# Notebook: redesigning a minibinder against a DUF4296 domain-containing protein

The target is a DUF4296 domain-containing protein from Bacteroidota.

Target sequence: MKKLNVLILVFWLWSCNEKLLEKPDNLIEKEKMVQILTDVAIVNAAKITNVSILRDNNIDPMAYVFERHGIDSLQFVESDRYYASLPAEYEEIYLKVEAVLEGRQKEFEDAKAKKDSLMRLEAERKQKAAKKLKDSLR

Starting binder, the first current lead: SEEERREVLALLDAIEPMLEELRRYLKKHPDDPEAEEFYRALERAARELREGPDDGDPRVIRRALFLYIRAQAFLKFAKAEEAQEQ

Computed backbone of the complex, before any changes:
């Protein structure tokens, strides 16, 4: 049971730090945090589903998004730690990201369905035009 | 749907190397509770994806993706911190 004392000490340190995390000087505002997380999720999903091009080029989705937003890993991690220490704010950020992603997924699916329908109509018109030409050359 | 099945498999393929990287980090830093929590959470997320429907649950997929993103940022920060201390 002597190891139990060490575990108790580590537990106390964690409990104290979670409630008393200082707000970083360069805290990413909640609205920008939502934008960054949304963008990283979209780029990761594109890399994950469009495998060969993104994997072959070794694109790092996080670095790409961070550069566009003018932030680095340290700023993001410190901001994430701060918001994670505030359960209500953490939940708000991720619920907003989920809502944006769900909306964009639906828009993407609707656009794809429209494109597929237009491509099918175009193929049908080309098939009809080809048949007309073939019949007229008889 | 086939697209959702591909997402599940691809996400699992992304998580597995990260679990290995966290494992290596924890070997060097055995008293890092944040890294241990990321490891346990990612392992749980991978299990949920494997044991769930073949298509995956969209909410499970998105939660796993967010956890993957956070763990990735943590590892980039942890590696930069190691370089500064040396």
């Amino acid at each position: 049971m002597k190891k139990l004392n060490v575990l108790i000490l580590v537990f106390w340190l964690w409990s104290c730090n979670e409630k008393l995390l200082e707000k970083p000087d360069n805290l990413i505002e909640k609205e920008k945090m939502v934008q960054i997380l949304t963008d990283v999720a979209i780029v990761n999903a594109a890399k994950i589903t469009n495998v060969s091009i993104l994997r072959d080029n070794n694109i790092d989705p996080m670095a790409y998004v961070f550069e566009r937003h003018g932030i680095d890993s340290l700023q993001f991690v410190e901001s994430d730690r701060y918001y994670a220490s505030l359960p209500a704010e953490y939940e708000e950020i991720y619920l907003k990201v989920e809502a944006v992603l769900e909306g964009r997924q639906k828009e993407f699916e609707d656009a794809k369905a429209k494109k597929d329908s237009l491509m099918r109509l175009e193929a049908e018109r080309k098939q009809k035009a080809a048949k007309k030409l073939k019949d007229s050359l008889r | 749907s086939e697209e959702e099945r591909r997402e599940v498999l691809a996400l699992l393929d992304a998580i597995e190397p990260m679990l290995e990287e966290l494992r290596r980090y924890l070997k060097k830093h055995p008293d890092d509770p944040e890294a241990e929590e990321f490891y346990r959470a990612l392992e749980r997320a991978a299990r949920e994806l494997r044991e769930g429907p073949d298509d995956g649950d969209p909410r499970v997929i998105r939660r796993a993706l967010f956890l993957y993103i956070r763990a990735q940022a943590f590892l980039k920060f942890a590696k930069a911190e190691e370089a500064q201390e040396q």

The structures and the outcomes below were all computed; no binding measurement stands behind any of them.

## Round 1: R70I

This edit replaced Arg70, on the binder's third helix. In the starting design Arg70 lay against the target's Asp80 and Tyr90, with a salt bridge to Asp80 and a hydrogen bond to Tyr90.

Here's my read on R70I: probably a loss in predicted affinity, and the starting design stayed the lead. The model could not settle on a reliable placement for Ile70, so its new contacts can't be read. The likely reason is charge: isoleucine has none to offer Asp80.

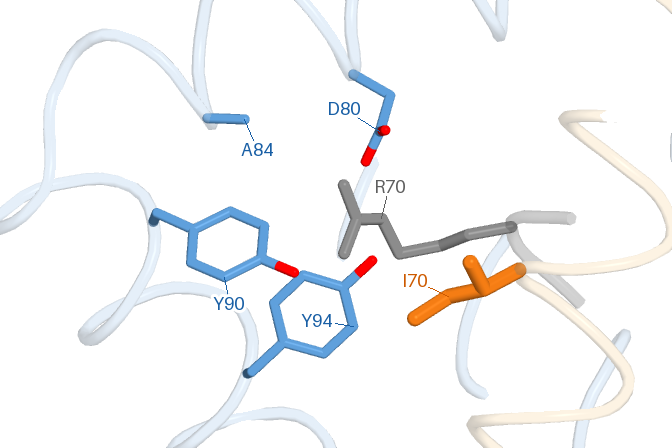
Close-up of R70I, the variant laid onto the earlier design's pose, with the old side chain gray, the new one orange and target residues Asp80, Ala84, Tyr90 and Tyr94 blue. In every panel, a dashed line is a polar contact in that particular model; the text goes by what most predictions agree on, which may be fewer bonds.

## Round 2: R59Y

Arg59, also on helix 3, only grazed the target's Glu102. The edit put a tyrosine there.

The R59Y variant should bind the target about as well as the current lead, by prediction, so the lead was unchanged. Tyr59 found no lasting contact, and the binder's Glu7, on helix 1, lost its contact with the target's Thr49. Arg59 had probably contributed too little for its removal to matter.

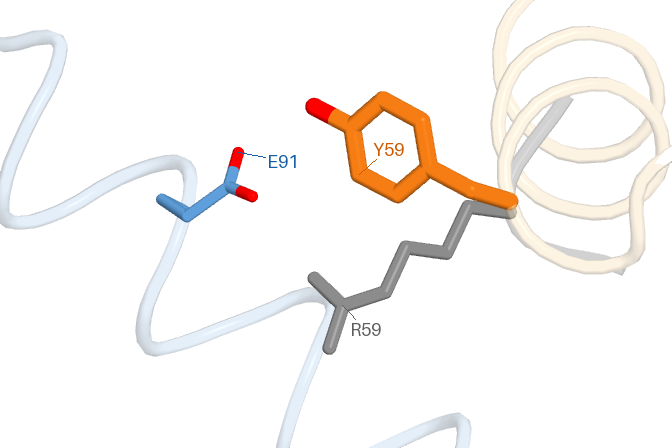
Close-up of R59Y, the old binder laid onto the new pose, with target residue Glu91.

## Round 3: R63S and R70V

Two helix 3 arginines changed together. Arg63 had a slight contact with the target's Glu98, while Arg70 still held its salt bridge to Asp80 and hydrogen bond to Tyr90.

The sequence containing R63S and R70V was predicted to bind the target more loosely, and it was not carried forward. Neither new side chain could be placed with confidence. Valine, like isoleucine, cannot replace arginine's charge beside Asp80, which may explain the loss, but this round alone cannot separate the two edits.

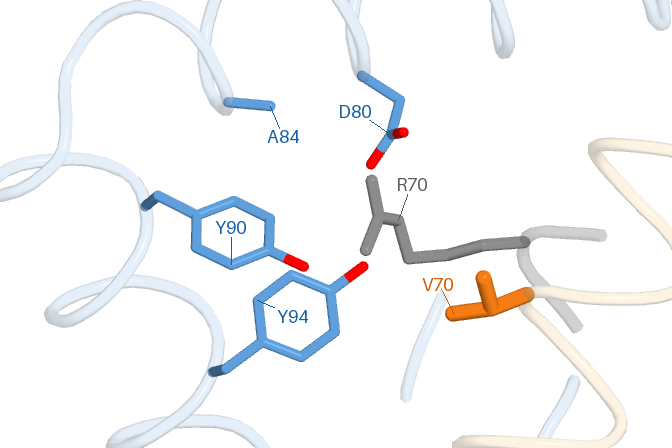
Close-up of R70V, the variant laid onto the earlier design's pose, with target residues Asp80, Ala84, Tyr90 and Tyr94.

## Round 4: P58R

Pro58, near the start of helix 3, had no steady contact with the target. The edit gave this position a long, charged side chain.

With P58R present, the binder's hold on the target was predicted to tighten, and the edit was carried into the lead. Arg58 now rested against the target's Gln105. There were costs: Glu7 lost its contact with Thr49, and the binder's Arg62 lost its salt bridge with the target's Glu102. The gain probably came from arginine's reach and polarity, which suit a polar partner such as Gln105.

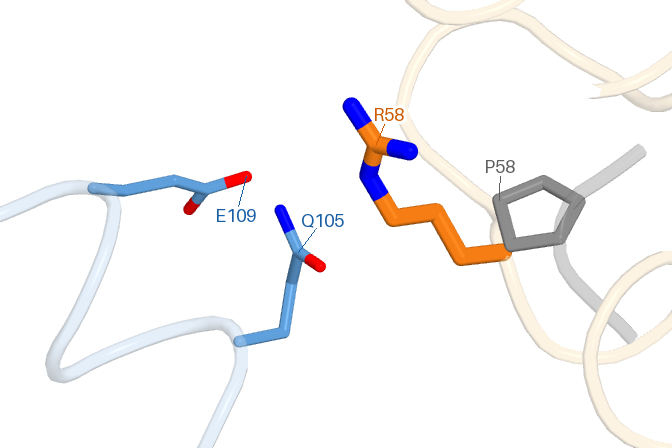
Close-up of P58R, with target residues Gln105 and Glu109.

## Round 5: A14N and F38D

Ala14, on helix 1, sat against the target's Ile48. Phe38, on helix 2, had only a light contact with Asp80. Both were swapped for polar residues, one of them acidic.

The outcome of A14N with F38D for engagement of the target was a large predicted loss, and the lead stood. Neither new residue could be placed reliably. Asparagine is a poorer match for greasy Ile48, and Asp38 would bring negative charge towards Asp80; either could have contributed, and the round does not say which did.

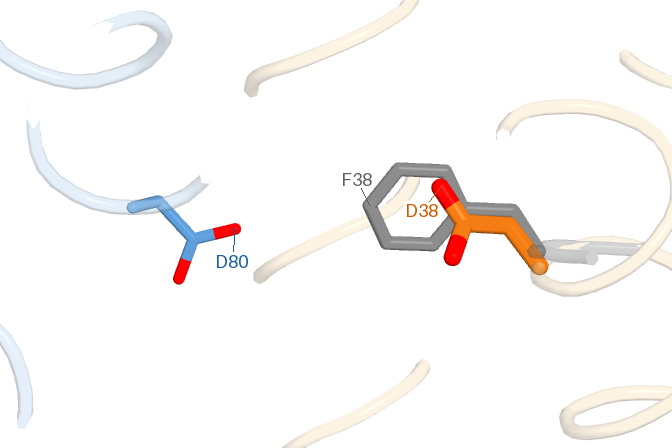
Close-up of F38D, the variant laid onto the earlier design's pose, with target residue Asp80.

## Round 6: A80E

Ala80, towards the end of helix 3, made no steady contact with the target. The edit exchanged its small side chain for a longer, acidic one.

For the A80E variant, the predicted binding affinity improved by a large margin, and it became the current lead. Glu80 formed a hydrogen bond with the target's Ser73. Nearby, the binder's Gln72 gained a hydrogen bond to Asn44, and Lys76 settled against Ala63 and Phe66. A plausible reason is that glutamate could reach and pair with Ser73's hydroxyl, which alanine could not.

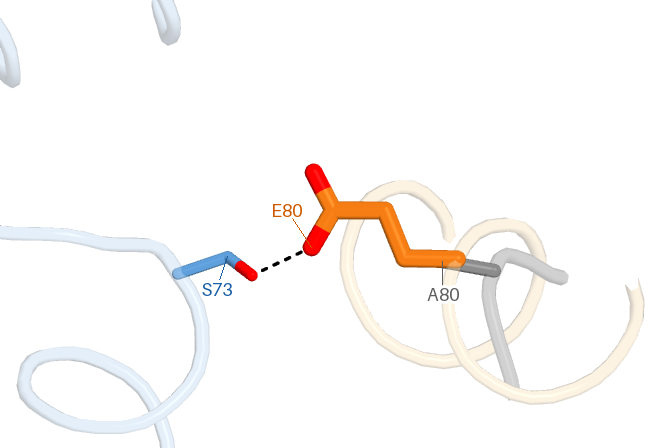
Close-up of A80E, with target residue Ser73.

## Round 7: A10E

Ala10, on helix 1, rested on the target's Ile48. The edit made it a glutamate.

Here's my read on A10E: probably no real difference in predicted affinity, so the lead remained as it was. Glu10 still lay against Ile48. The carbon part of its side chain may have preserved enough of the greasy contact to offset the added charge.

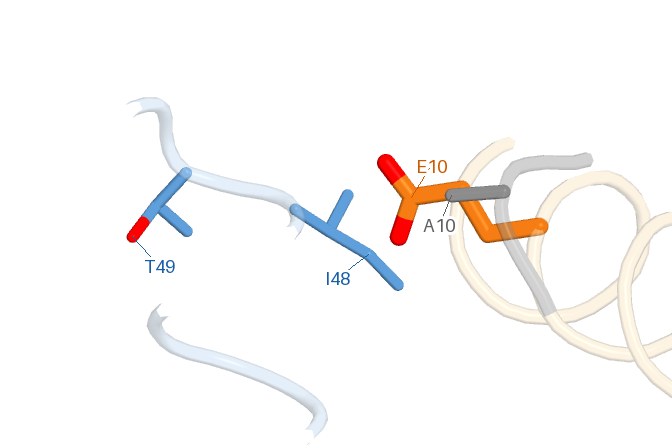
Close-up of A10E, with target residues Ile48 and Thr49.

## Round 8: E7V

In the current lead, Glu7 of helix 1 made only a faint contact with the target's Gln105. Valine took its place.

The E7V variant should bind the target about as well as the current lead, again by prediction, and was not adopted. Val7 touched Thr49 just as lightly. Elsewhere, Arg62 regained a salt bridge with Glu102 and added a hydrogen bond to Gln105, yet no overall benefit was predicted. The contacts don't explain why those gains failed to count.

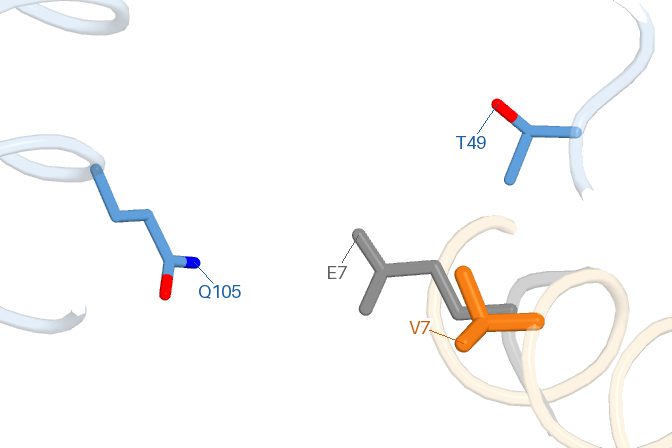
Close-up of E7V, with target residues Thr49 and Gln105.

## Round 9: Q72F

Gln72, on helix 3, packed against the target's Met62 and hydrogen-bonded to Asn44. The edit offered a large aromatic ring instead.

The sequence containing Q72F was predicted to bind the target much more loosely, and the lead was kept. Phe72 gathered plenty of contacts, with Asp60, Met62, Ala63 and Phe66, but the binder shifted on the target. Ala14 lost Ile48, and the binder's Phe66 lost Tyr90. Phenylalanine's bulk, along with its inability to replace the hydrogen bond to Asn44, probably made the swap a poor one.

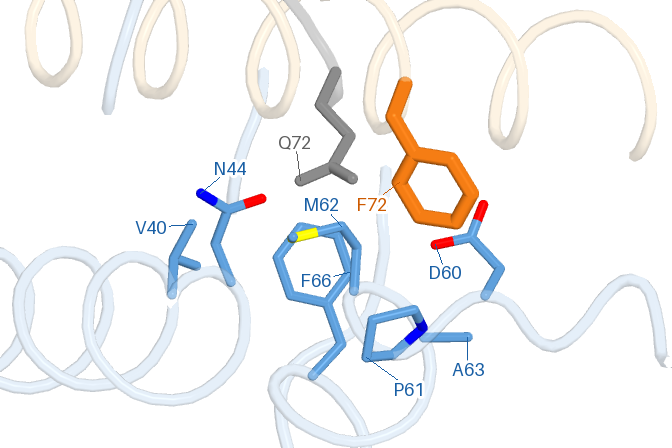
Close-up of Q72F, with target residues Val40, Asn44, Asp60, Pro61, Met62, Ala63 and Phe66.

## Round 10: R62E

Arg62, on helix 3, lay against the target's Glu102 in the current lead. This edit reversed its charge.

With R62E present, the binder's hold on the target was predicted to loosen, so the edit was dropped. Glu62 still touched Glu102, but it now sat close to both Glu98 and Glu102. Repulsion between like charges is the likely cause.

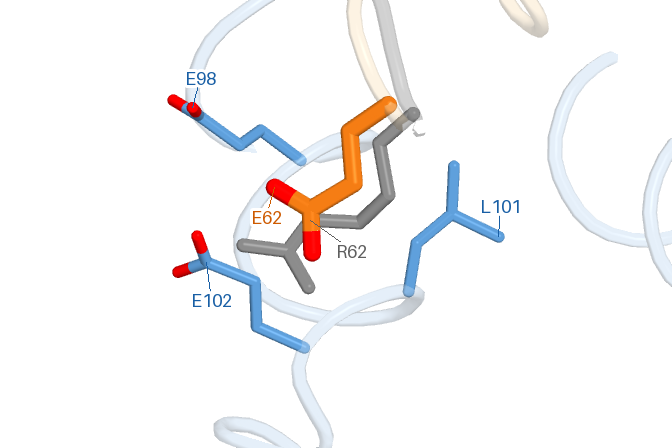
Close-up of R62E, with target residues Glu98, Leu101 and Glu102.

## Round 11: R70E

Arg70 was edited again, this time to an acidic residue. In the lead it still paired with Asp80 and hydrogen-bonded to Tyr90.

The outcome of R70E for engagement of the target was a large predicted loss, and the lead did not change. The new side chain had no dependable placement. A negative charge facing Asp80 would be expected to repel it where arginine had attracted it.

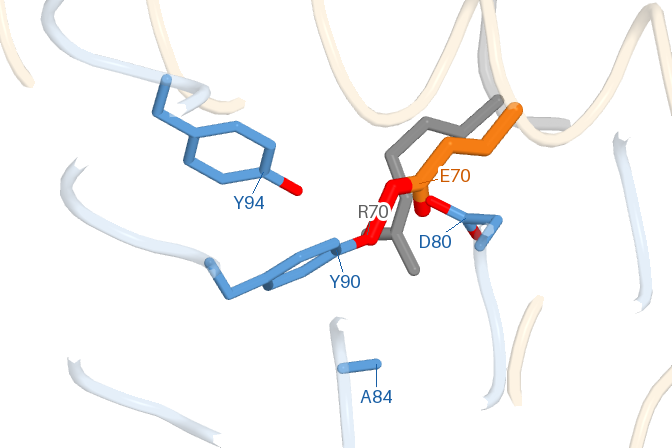
Close-up of R70E, with target residues Asp80, Ala84, Tyr90 and Tyr94.

## Round 12: I69V and F77Y

Two helix 3 residues changed together, each only modestly. Ile69 packed on the target's Val40 and Ala41; Phe77 packed on Ser73, Leu74 and Val77.

For the variant with I69V and F77Y, the predicted binding affinity improved, and both edits entered the current lead. Val69 and Tyr77 kept the same neighbors as their predecessors, while Arg62 gained contact with Leu101. Both swaps preserved the general character of the side chain, which may be why the contacts survived. What produced the gain is unclear, and neither edit can be credited alone.

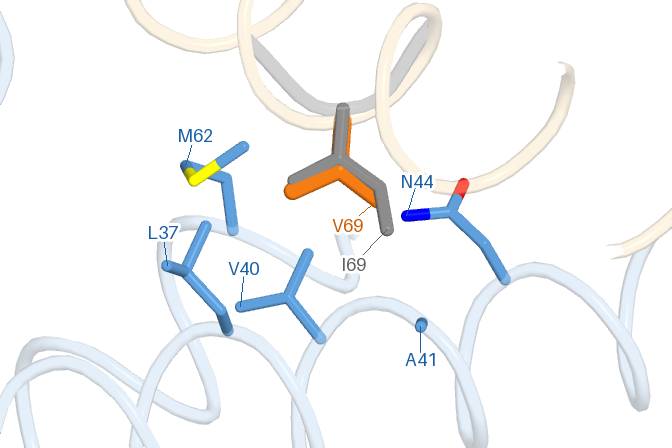
Close-up of I69V, with target residues Leu37, Val40, Ala41, Asn44 and Met62.

## Round 13: R63A and A73G

Arg63 now rested on the target's Tyr94, and Ala73 packed on Met62 and Phe76. Both helix 3 residues were trimmed.

Here's my read on R63A with A73G: probably no real difference in predicted affinity, and the lead stayed put. Ala63 only brushed Tyr94, and Gly73 made light contact with Met62, Phe76 and Val77. Smaller side chains explain the thinner contacts, but not why the prediction held level.

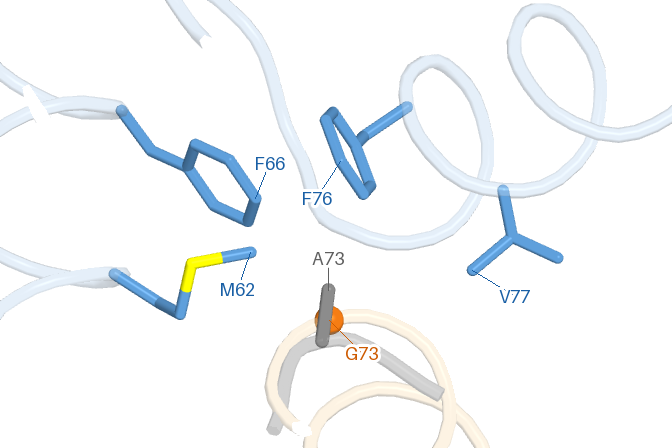
Close-up of A73G, with target residues Met62, Phe66, Phe76 and Val77.

## Round 14: R70S

Arg70, with its salt bridge to Asp80 and hydrogen bond to Tyr90, was next replaced by a short polar residue.

The R70S variant should bind the target far less tightly than the current lead, the prediction said, and it was rejected. Ser70 had only faint contact with Asp80 and Tyr90. Ala73 and Lys76 also lost their contacts with Met62, and Lys76 lost Phe66. Serine is polar, but probably too short, and it lacks the charge to replace arginine.

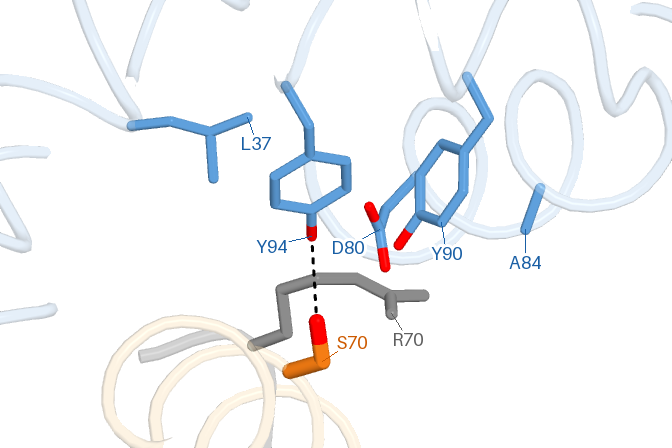
Close-up of R70S, with target residues Leu37, Asp80, Ala84, Tyr90 and Tyr94.

## Round 15: R63A

This round tested R63A by itself. The arginine it removed packed on the target's Tyr94.

The sequence containing R63A was predicted to bind the target with essentially unchanged tightness, so the lead was retained. Ala63 sat against the target's Leu7 instead. A small greasy contact may have made up for the one lost at Tyr94.

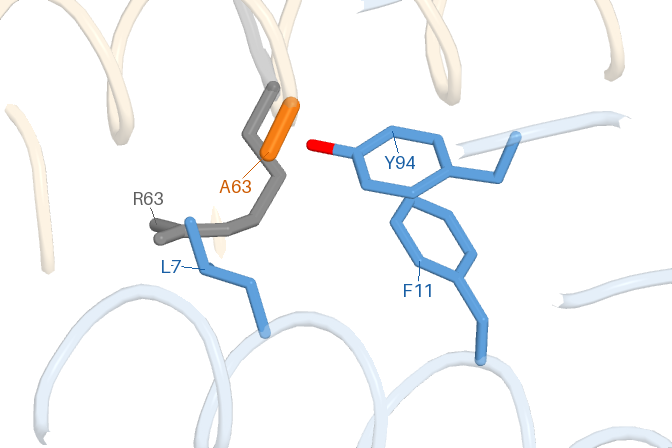
Close-up of R63A, with target residues Leu7, Phe11 and Tyr94.

## Round 16: F38L and Q72N

Phe38, on helix 2, lightly touched Asp80. Gln72, on helix 3, packed on Met62 and hydrogen-bonded to Asn44. Both were changed to somewhat smaller residues of similar polarity.

With F38L and Q72N present, the binder's hold on the target was predicted to loosen greatly, and the lead survived. Leu38 had no steady contact. Asn72 kept Met62 but not the hydrogen bond to Asn44, the binder's pose moved, and Lys76 lost Phe66. Asparagine's shorter side chain may have fallen short of Asn44, though the share of each edit remains unknown.

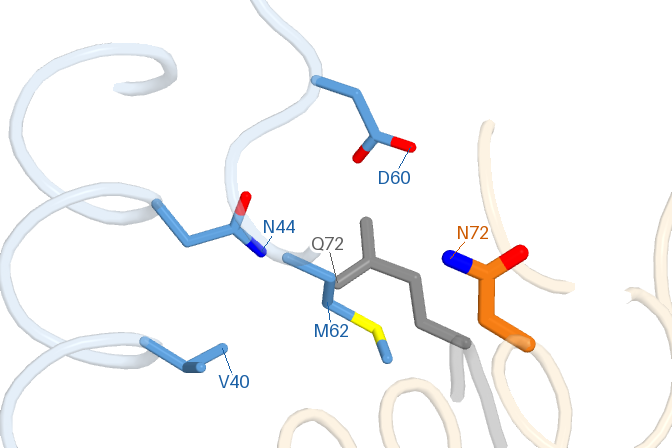
Close-up of Q72N, with target residues Val40, Asn44, Asp60 and Met62.

## Round 17: Y77W

Tyr77, acquired in round 12, packed on the target's Ser73, Leu74 and Val77. The edit tried a larger aromatic residue.

The outcome of Y77W for engagement of the target was no predicted change, and tyrosine stayed in the lead. Trp77 kept all three neighbors, although Arg70 lost its packing against Asp80. One aromatic ring probably did much the same job as the other.

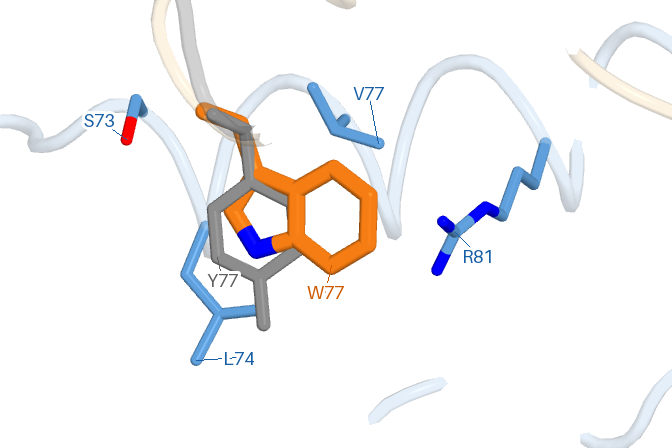
Close-up of Y77W, with target residues Ser73, Leu74, Val77 and Arg81.

## Round 18: R62K

Arg62 packed on the target's Glu98, Leu101 and Glu102, with a salt bridge to Glu98. Lysine would keep the positive charge in a different side chain.

For the R62K variant, the predicted binding affinity declined, and the edit was not kept. Lys62 formed a salt bridge with Glu102 but packed only on Glu98, and Arg58 lost its contact with Gln105. Charge alone was apparently not enough; arginine's broader head group may cover this patch better.

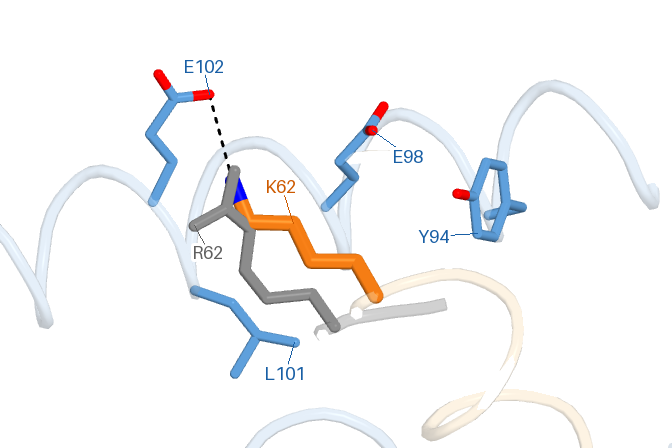
Close-up of R62K, with target residues Tyr94, Glu98, Leu101 and Glu102.

## The final lead

The overall best was the lead from round 12, carrying P58R, A80E, I69V and F77Y. It was predicted to bind far better than the starting design.

Final binder sequence: SEEERREVLALLDAIEPMLEELRRYLKKHPDDPEAEEFYRALERAARELREGPDDGDRRVIRRALFLYVRAQAFLKYAKEEEAQEQ

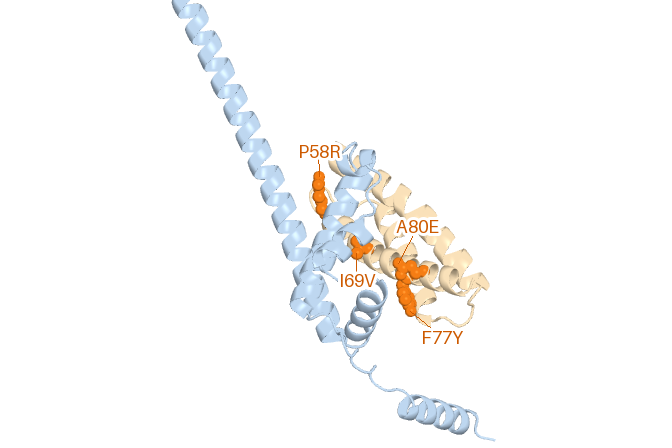
The whole final complex, with the target pale blue, the binder pale orange, and the side chains that differ from the start shown as orange spheres.

## What this target wants from a binder

The predictions favor a binder whose third helix carries most of the interface. Position 70 gave the most consistent lesson: keep arginine, facing Asp80 and Tyr90. Isoleucine, serine and glutamate each lost ground there, as did valine when paired with R63S. Position 62 also favors arginine, near Glu98, Leu101 and Glu102; glutamate brought the wrong charge, and lysine kept the right one but still fell behind.

At position 72, glutamine is the safe choice, touching Met62 and bonding to Asn44. Phenylalanine did badly by itself; asparagine was tried only alongside F38L, so the case against it is weaker. Positions 58 and 80 reward side chains that reach polar partners: arginine towards Gln105, and glutamate towards Ser73.

The greasy part of the surface calls for matching side chains. Valine at 69 suits Val40 and Ala41, and an aromatic residue at 77 suits Leu74 and Val77, though the gain from I69V and F77Y was seen only for the pair. Leu65 and Phe66 add further greasy contacts, but were never varied.

Positions 7, 10, 59 and 63 looked more forgiving in the single edits tried, so they may be places to adjust other properties. Above all, avoid acidic residues facing Asp80, Glu98 or Glu102, and don't judge an edit by its number of contacts: Phe72 made many, and was still predicted to weaken the complex.